# Designing a minibinder for an ArsR family transcriptional regulator

Our target is an ArsR family transcriptional regulator from Haloplanus litoreus.

Target sequence: MTRPRRPLGRALDAVGDPLRRRVLLALLEHGPDAASGVDAEAVAPSTADPDQLTTSLVHVHLPKLSDLGYVRWDRETTYVRRGPAFSEVAPLVRLLHDHRTDLPYAWP

Starting binder: LNELFRKFANTPAGKVALKLFKDALKYYKIEELEEEEEEDEEEYEEELERIFRRLFNIVLGKPAAAAAQ

Here is the predicted structure of the unmutated complex.
């Protein structure tokens, strides 16, 4: 599987999952000075299986966002900060958020 | 590409996806091919179609298909 070469393609990869969308939106709303970071587990939806949620964040979603450069992540926690390439995904997250009332579901 | 847009423009979700697609191309500075640019047009159109379909799946709330790329 090859990674998309275009910035929009990489951004679409990141926002293809609801958990990743919630994390990215939270980082966007906390502004550019996000030194304290965001608790990815705290922004996730309520679930009957919080251990599985944490497992998917740590083993799937946060590694993917980190590999794209969209987050910086301390692997010992679920806290994340804006990564060095966050500006690449931010326009897409903002666009979807600004049009959220047009979507047939509760975005993110 | 125009035929794909016409097909989806007949649905509410398709209209939203098309609007977002045009805005996303603008924000990411993906210039559409002019009629005078013929080289790689098929490859470029295929990429735009792939981008639109992925965005459409996000608009529909279908996470599984997006993960498959």
């Amino acid at each position: 599987m090859t990674r998309p070469r275009r910035p929009l393609g990489r951004a679409l990869d990141a926002v293809g999952d609801p958990l990743r969308r919630r994390v990215l939106l939270a980082l966007l709303e906390h502004g550019p000075d996000a030194a304290s970071g965001v608790d990815a587990e705290a922004v996730a939806p309520s679930t009957a299986d919080p251990d599985q949620l944490t497992t998917s964040l740590v083993h799937v979603h946060l590694p993917k966002l980190s590999d794209l450069g969209y987050v910086r992540w301390d692997r010992e926690t679920t806290y994340v900060r804006r990564g060095p390439a966050f500006s690449e995904v931010a326009p897409l997250v903002r666009l979807l958020h600004d049009h959220r009332t047009d979507l047939p579901y509760a975005w993110p | 590409l125009n035929e794909l847009f016409r097909k989806f423009a007949n649905t509410p979700a398709g209209k939203v996806a098309l609007k977002l697609f045009k805005d996303a191309l603008k924000y990411y500075k993906i210039e559409e091919l002019e009629e005078e640019e013929e080289e790689d047009e098929e490859e470029y159109e295929e990429e735009l179609e792939r981008i639109f379909r992925r965005l459409f799946n996000i608009v529909l709330g279908k996470p599984a298909a997006a993960a498959a790329q």

Every structure and binding change here is a computer prediction, not a measurement.

## Round 1: V16E, L25I, E47L, R54L

Computed for V16E, L25I, E47L and R54L: much weaker binding. The model cannot place this variant reliably, so we reason from the template, our best design so far. There, binder Glu47 and Arg54, both on helix 4, form salt bridges with target Arg6 and Asp13, and leucine can make neither. V16E also puts an acid beside target Asp102, which may repel it.

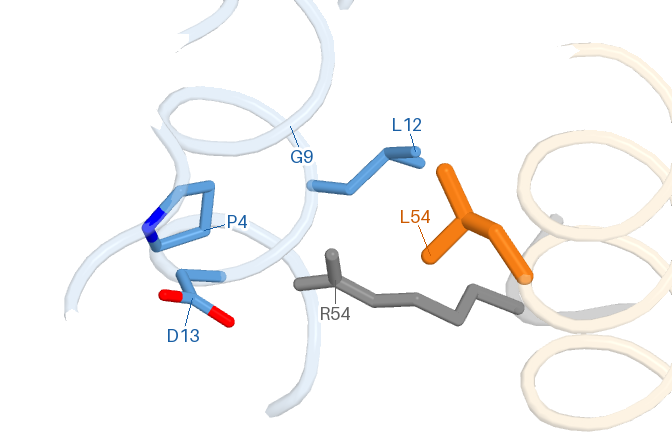
R54L laid onto the template's pose near target Gly9, Leu12 and Asp13, with the old side chain gray, the new one orange and target residues blue. Throughout, dashed lines are the polar contacts of just the one model drawn; only those that persist from model to model count as bonds in the text.

## Round 2: Y28I, E47Y, I51V

If the binder is given Y28I, E47Y and I51V, it is predicted to bind worse. Binder Tyr28, on helix 2, lies against target Pro7, Leu8, Ala11, Pro91 and Leu92, and hydrogen-bonds to the backbone of Glu88 and Leu92. Isoleucine, shorter and lacking a hydroxyl, keeps only Pro7 and Leu8. Binder Tyr47 trades a salt bridge for hydrogen bonds to the target backbone, while Val51 preserves its predecessor's contacts.

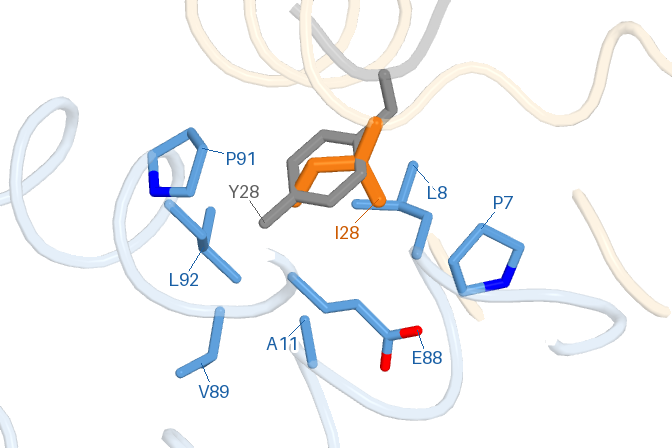
Y28I among target Pro7, Leu8, Glu88, Pro91 and Leu92.

## Round 3: A24R, Y28M, R54S, V59F

Introducing A24R, Y28M, R54S and V59F sharply lowers predicted affinity, leaving no dependable pose. In the template, the binder's small Ala24 sits against target Leu8, probably an awkward place for a long, charged arginine. Methionine cannot reproduce Tyr28's hydrogen bonds, serine gives up the salt bridge to target Asp13, and phenylalanine adds bulk beside target Leu103.

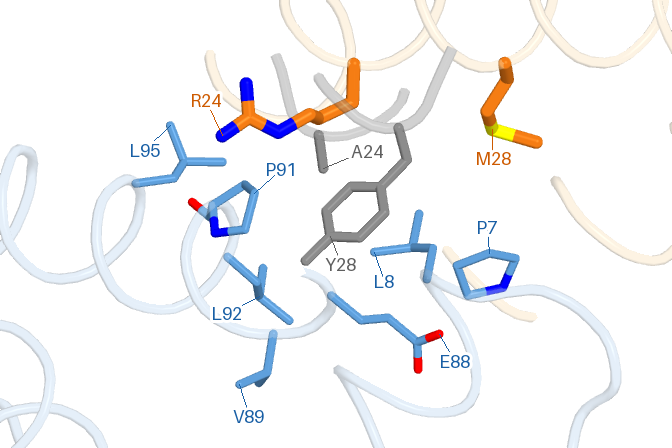
Y28M and A24R laid onto the template's pose near target Leu8, Pro91, Leu92 and Leu95.

## Round 4: V16G, Y28G, I58F

For V16G, Y28G and I58F, the computed binding is far weaker. Again the placement is uncertain. The glycines strip away the binder side chains that meet target Asp102 and the patch around Leu92, and glycine also tends to destabilize helices. Binder Ile58 normally rests against target Val15 and Leu96, where a rigid ring might fit poorly.

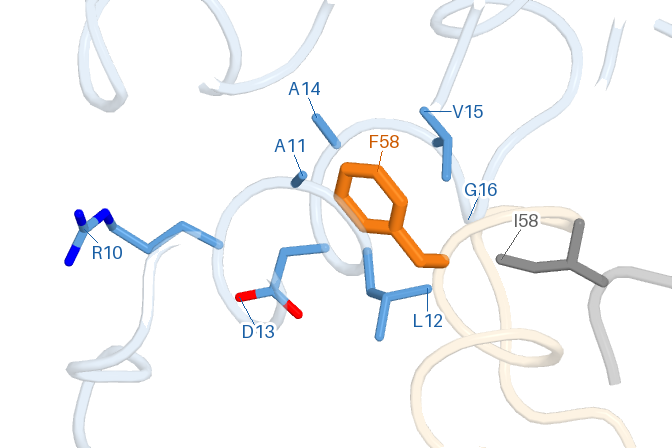
I58F laid onto the template's pose near target Leu12, Val15 and Gly16.

## Round 5: L20F, I51R, R54K

Given L20F, I51R and R54K, the binder is expected to bind about as before. Binder Phe20 adds target Leu96 and Leu103 to the existing contacts with Leu95 and His99. Binder Arg51 still touches target Leu8 and Leu12, presumably through its hydrocarbon stem, and Lys54 keeps the Asp13 salt bridge. But binder Lys19, Ala24 and Ile30 lose contacts, so gains and losses may cancel. We keep the starting template.

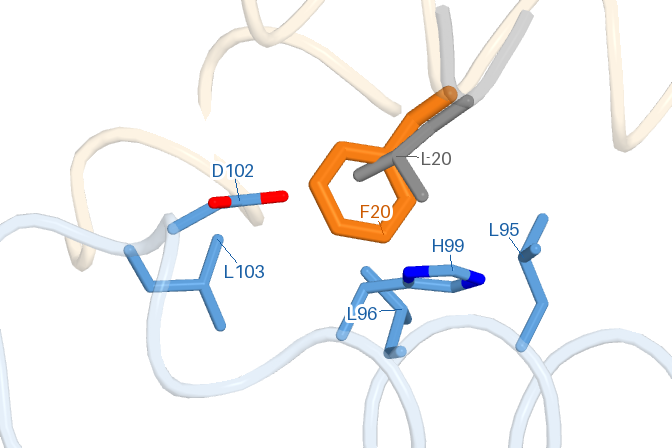
L20F beside target Leu95, Leu96, His99 and Leu103.

## Round 6: Y28V, L55F, G61F, Q69K

Introducing Y28V, L55F, G61F and Q69K lowers predicted affinity. The binder shifts, and its Val28 reaches target Pro7, Leu8 and Leu92 without tyrosine's hydrogen bonds. The two phenylalanines find no new partners, and the binder's last residue lets go of target Met1. The thinner contact at position 28 is a plausible cause, though not an isolated one.

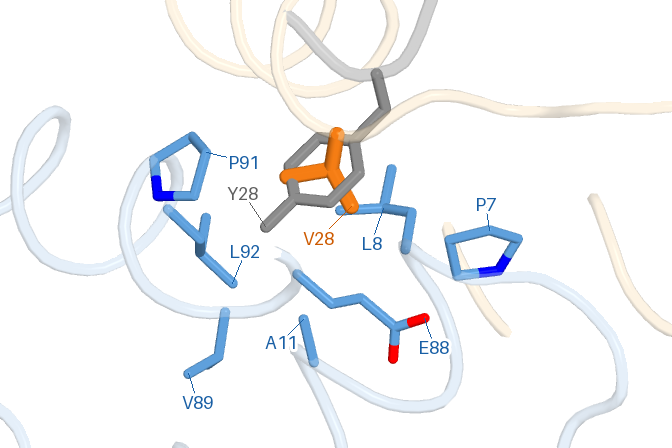
Y28V among target Pro7, Leu8, Pro91 and Leu92.

## Round 7: L20I, Y28K, I58M

Computed for L20I, Y28K and I58M: much weaker binding. We have no trustworthy pose to read. The substitutions at 20 and 58 keep hydrophobic side chains facing target Leu95 and Val15. Y28K is the more drastic change, offering a flexible, charged chain to a largely nonpolar patch of the target.

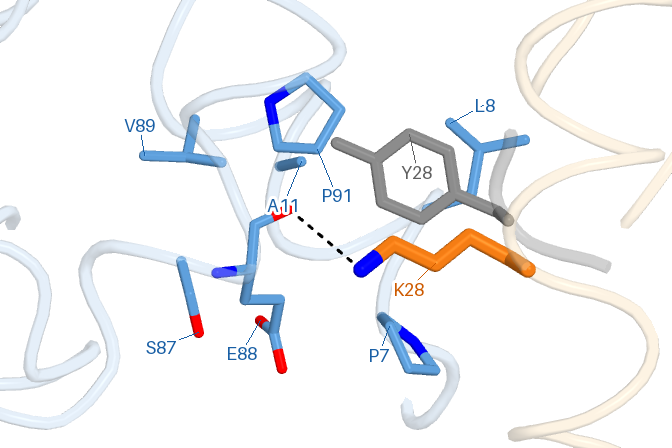
Y28K near target Pro7, Leu8, Glu88 and Pro91.

## Round 8: A24R, E47D, R54L, L60V

With A24R, E47D, R54L and L60V, the binder is predicted to bind far worse, and its position is unresolved. Two suspects return: arginine crowding target Leu8, and leucine facing target Asp13. Binder Asp47 keeps its charge but has less reach toward target Arg6, while Leu60 only grazes target Tyr105 in the template.

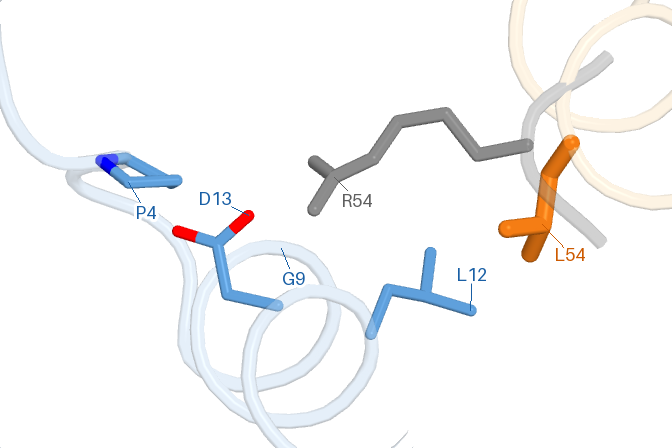
R54L laid onto the template's pose near target Gly9, Leu12 and Asp13.

## Round 9: F21L, E36R, E47V, G61N

Introducing F21L, E36R, E47V and G61N leaves predicted affinity about level. Binder positions 21 and 36 make no lasting contact before or after. Val47 abandons the salt bridge with target Arg6. Meanwhile Asn61, in the loop after binder helix 4, uses its amide to hydrogen-bond to target Arg21 and leans on Tyr105. One may offset the other, and the template stays.

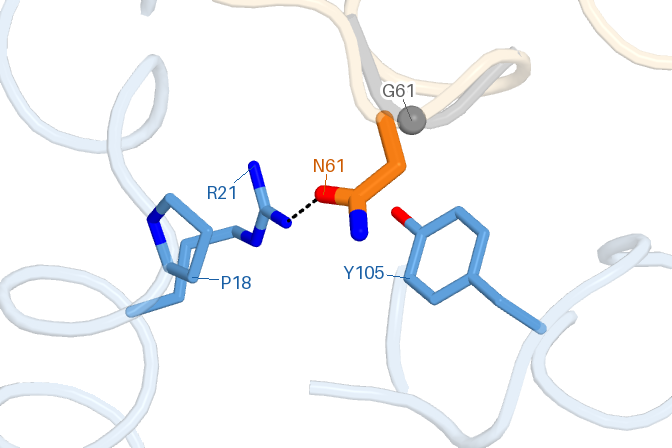
G61N beside target Pro18, Arg21 and Tyr105.

## Round 10: I51Q, R54A, L55R

For I51Q, R54A and L55R, the computed binding is far weaker. No convincing pose emerges. In the template, all three of these helix 4 residues touch target Leu12. We now offer that leucine two polar side chains and a small alanine, and we also remove the partner of target Asp13, so several losses probably add up.

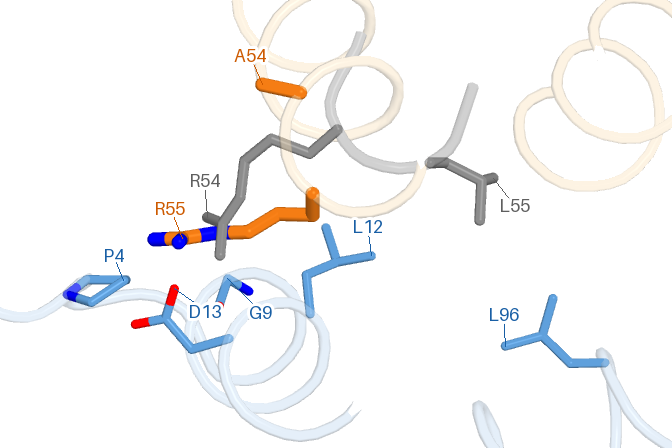
L55R and R54A laid onto the template's pose near target Leu12, Asp13 and Leu96.

## Round 11: L20I, K22E, I30L

If we give the binder L20I, K22E and I30L, it is expected to bind much the same. Binder Ile20 picks up target Leu96, while Leu30 keeps target Arg6 but loses Leu8. The charge reversal at 22 lies outside the interface. This looks like an even trade of hydrophobic contacts, and we carry nothing forward.

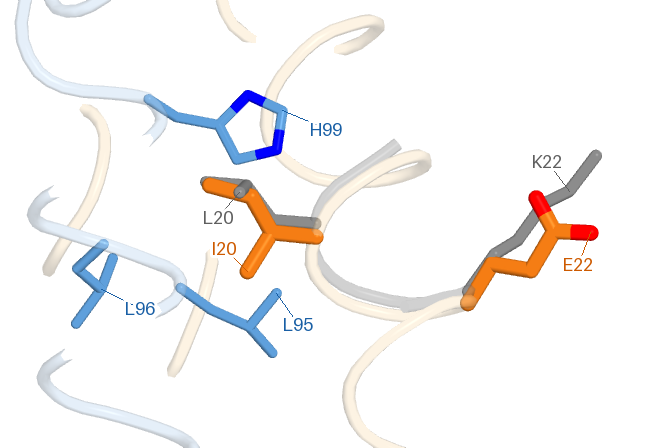
L20I and K22E, with target Leu95, Leu96 and His99.

## Round 12: L20I, E39M, F52Y, G61N

Introducing L20I, E39M, F52Y and G61N raises predicted affinity. Binder Ile20 again reaches target Leu96, and Asn61 again engages target Arg21 and Tyr105. Binder Met39 only brushes target Arg6, and Tyr52 makes no stable contact. L20I and G61N have each appeared in a neutral round, so the combination may matter, but we cannot assign the credit. This becomes the template.

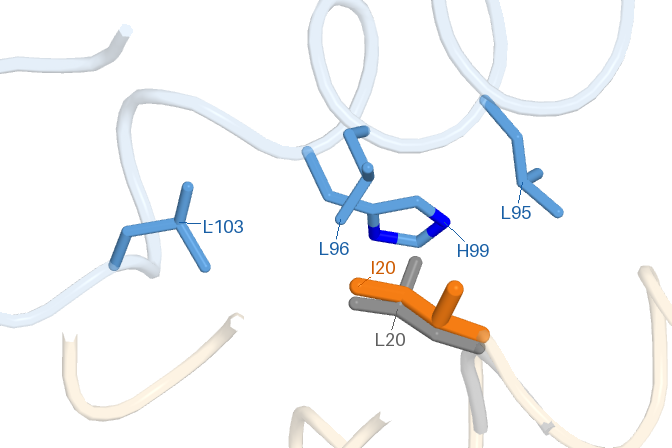
L20I beside target Leu95, Leu96, His99 and Leu103.

## Round 13: A24W, Y28K, E36W, N61V

Computed for A24W, Y28K, E36W and N61V: far weaker binding. The pose moves. Binder Trp24 touches target Leu8 and Leu95, but Lys28 merely skims target Ser87 and Pro91, with tyrosine's hydrogen bonds gone. Binder Val61 cannot hydrogen-bond to target Arg21, and Trp36 finds no partner. The bulk at 24 may be prying helix 2 away just as it loses its tyrosine.

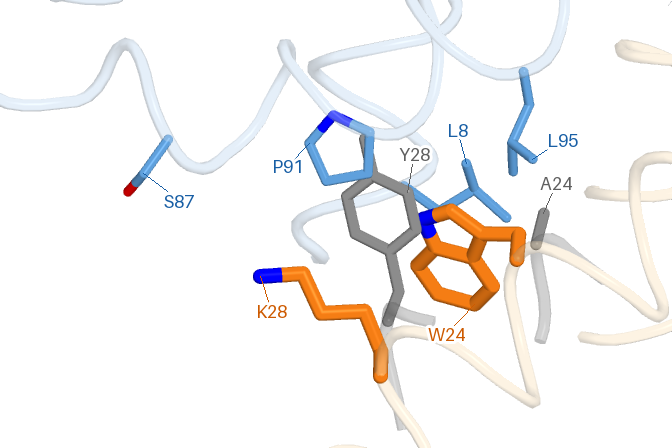
Y28K and A24W, with the old binder laid onto the new pose, near target Leu8, Ser87, Pro91 and Leu95.

## Round 14: I20Y, L33Y, E47L

Given I20Y, L33Y and E47L, the binder is predicted to bind worse. Binder Tyr20 actually adds target Leu103 and a hydrogen bond to the backbone of His99. However, Tyr33 moves from target Arg6 to Arg3, Leu47 loses the Arg6 salt bridge, and binder Ile58 slips off target Val15. These losses may outweigh what the larger ring gains.

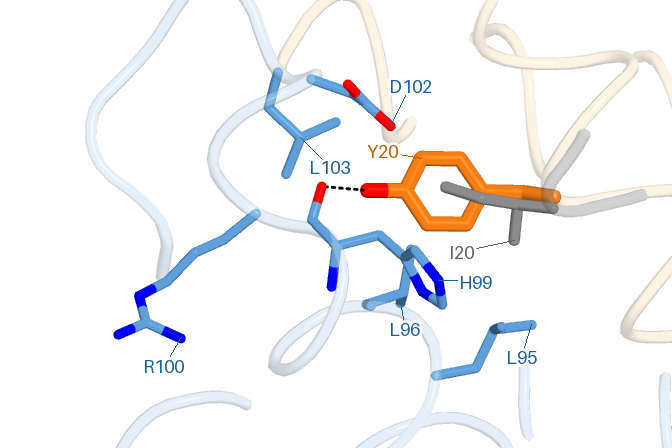
I20Y beside target Leu95, Leu96, His99 and Leu103.

## Round 15: V16I, Y27R, E37D, R54H

Introducing V16I, Y27R, E37D and R54H keeps predicted affinity roughly unchanged. Binder His54 stays on target Leu12 but loses the Asp13 salt bridge, while Arg27 forms a new one with target Asp98, perhaps compensating. Binder Ile16 still meets target Asp102, and Asp37 gives up only faint contacts. So the Asp13 bridge appears dispensable in this setting. The template stands.

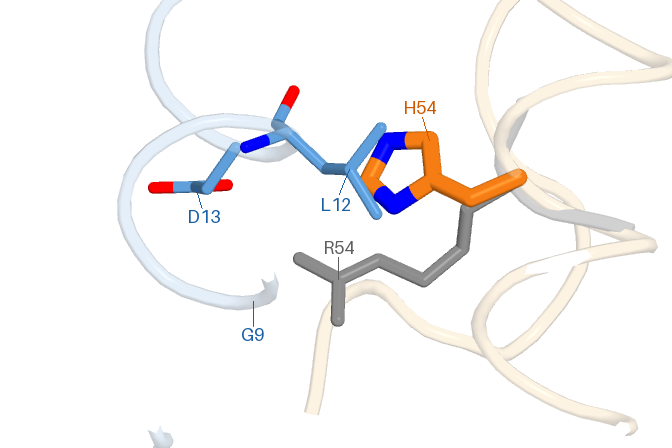
R54H beside target Gly9, Leu12 and Asp13.

## Round 16: D23K, L33I, E34A

For D23K, L33I and E34A, the computed binding is tighter. Binder Asp23 touches only target Leu95, whereas the longer lysine also lies along His99 and hydrogen-bonds to it. On binder helix 3, position 33 moves from target Arg6 to Pro7, and 34 remains out of contact. The lysine's reach is an appealing explanation, but the substitutions arrive together. All three enter the template.

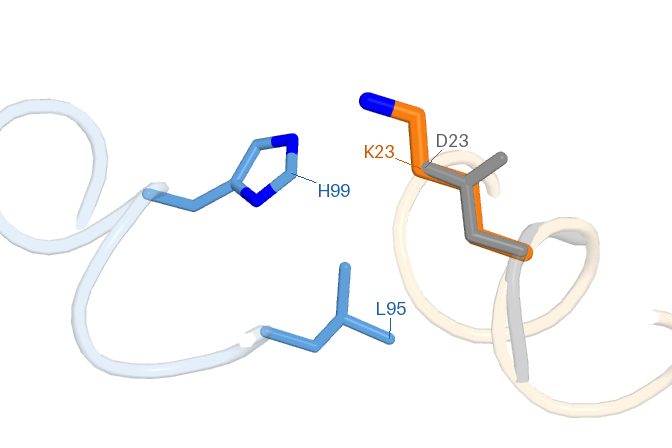
D23K beside target Leu95 and His99.

## Round 17: R54K

If the binder is given R54K alone, it is predicted to bind better. Here we can credit one substitution. Like arginine, lysine lays its carbon chain on target Leu12 and pairs with Asp13, so the local contacts do not explain the gain. Elsewhere, binder Lys19, Tyr28 and Glu37 gain contacts with target His99, Glu88 and Arg5, suggesting a subtly better overall fit. Lys54 joins the template.

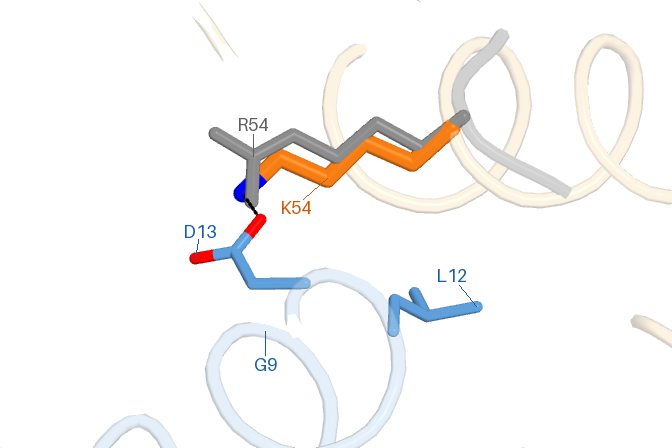
R54K beside target Gly9, Leu12 and Asp13.

## Round 18: V16T, K54R, K62V

Introducing V16T, K54R and K62V lowers predicted affinity. Binder Thr16 and Arg54 add hydrogen bonds to the backbone of target Asp102 and Gly9, and position 62 stays off the target. Yet binder Lys19 loses target His99, while Ile33 and Glu36 lose target Arg5. The result fits the preference for lysine we just saw, though the other substitutions may contribute.

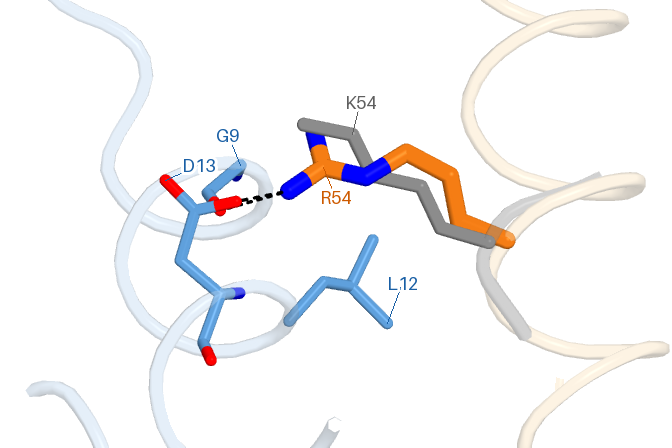
K54R beside target Gly9, Leu12 and Asp13.

## What this target wants

Our best design comes from round 17 and is predicted to bind far better than the start, with a confidently modelled interface. It carries L20I, D23K, L33I, E34A, E39M, F52Y, R54K and G61N.

Final binder: LNELFRKFANTPAGKVALKIFKKALKYYKIEEIAEEEEMDEEEYEEELERIYRKLFNIVLNKPAAAAAQ

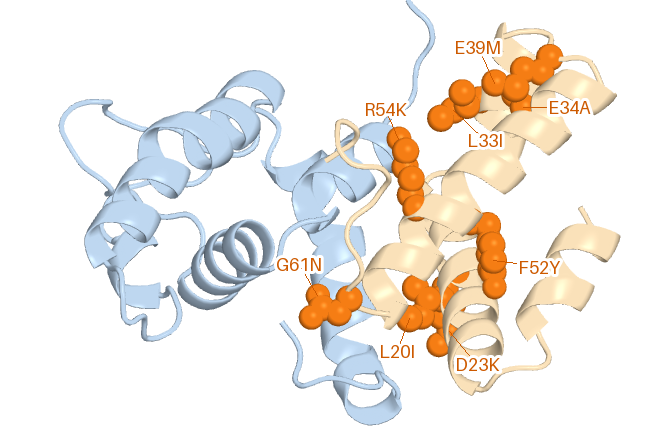
The final complex, with the target pale blue, the binder pale orange and side chains that differ from the start as orange spheres.

The predictions favor a hydrophobic center supplied by binder helices 2 and 4. Keep Tyr28, whose ring and hydroxyl suit the patch around target Pro7, Leu8, Glu88 and Leu92. Every variant replacing it is predicted to fare worse, although always with other substitutions present. Keep position 24 small beside target Leu8, and position 20 hydrophobic against target Leu95, Leu96 and His99. The best design also retains aliphatic side chains at 51, 55, 58 and 59, covering target Leu12, Val15, Leu96 and Leu103.

Around that center, the predictions favor matched polar partners. Lysine at binder 54, opposite target Asp13, is the one predicted gain isolated by a single substitution. Lysine at 23 for target His99 and asparagine at 61 for target Arg21 have support only in combination. Binder Lys19 pairs with target Asp102, and glutamates at 36, 37 and 47 meet target Arg5 and Arg6.

The modelled outcomes argue against bulk at binder position 24, against leucine, serine or alanine at 54, and against making several residues around target Leu12 polar at once. They also suggest judging each new contact by what the rest of the interface gives up.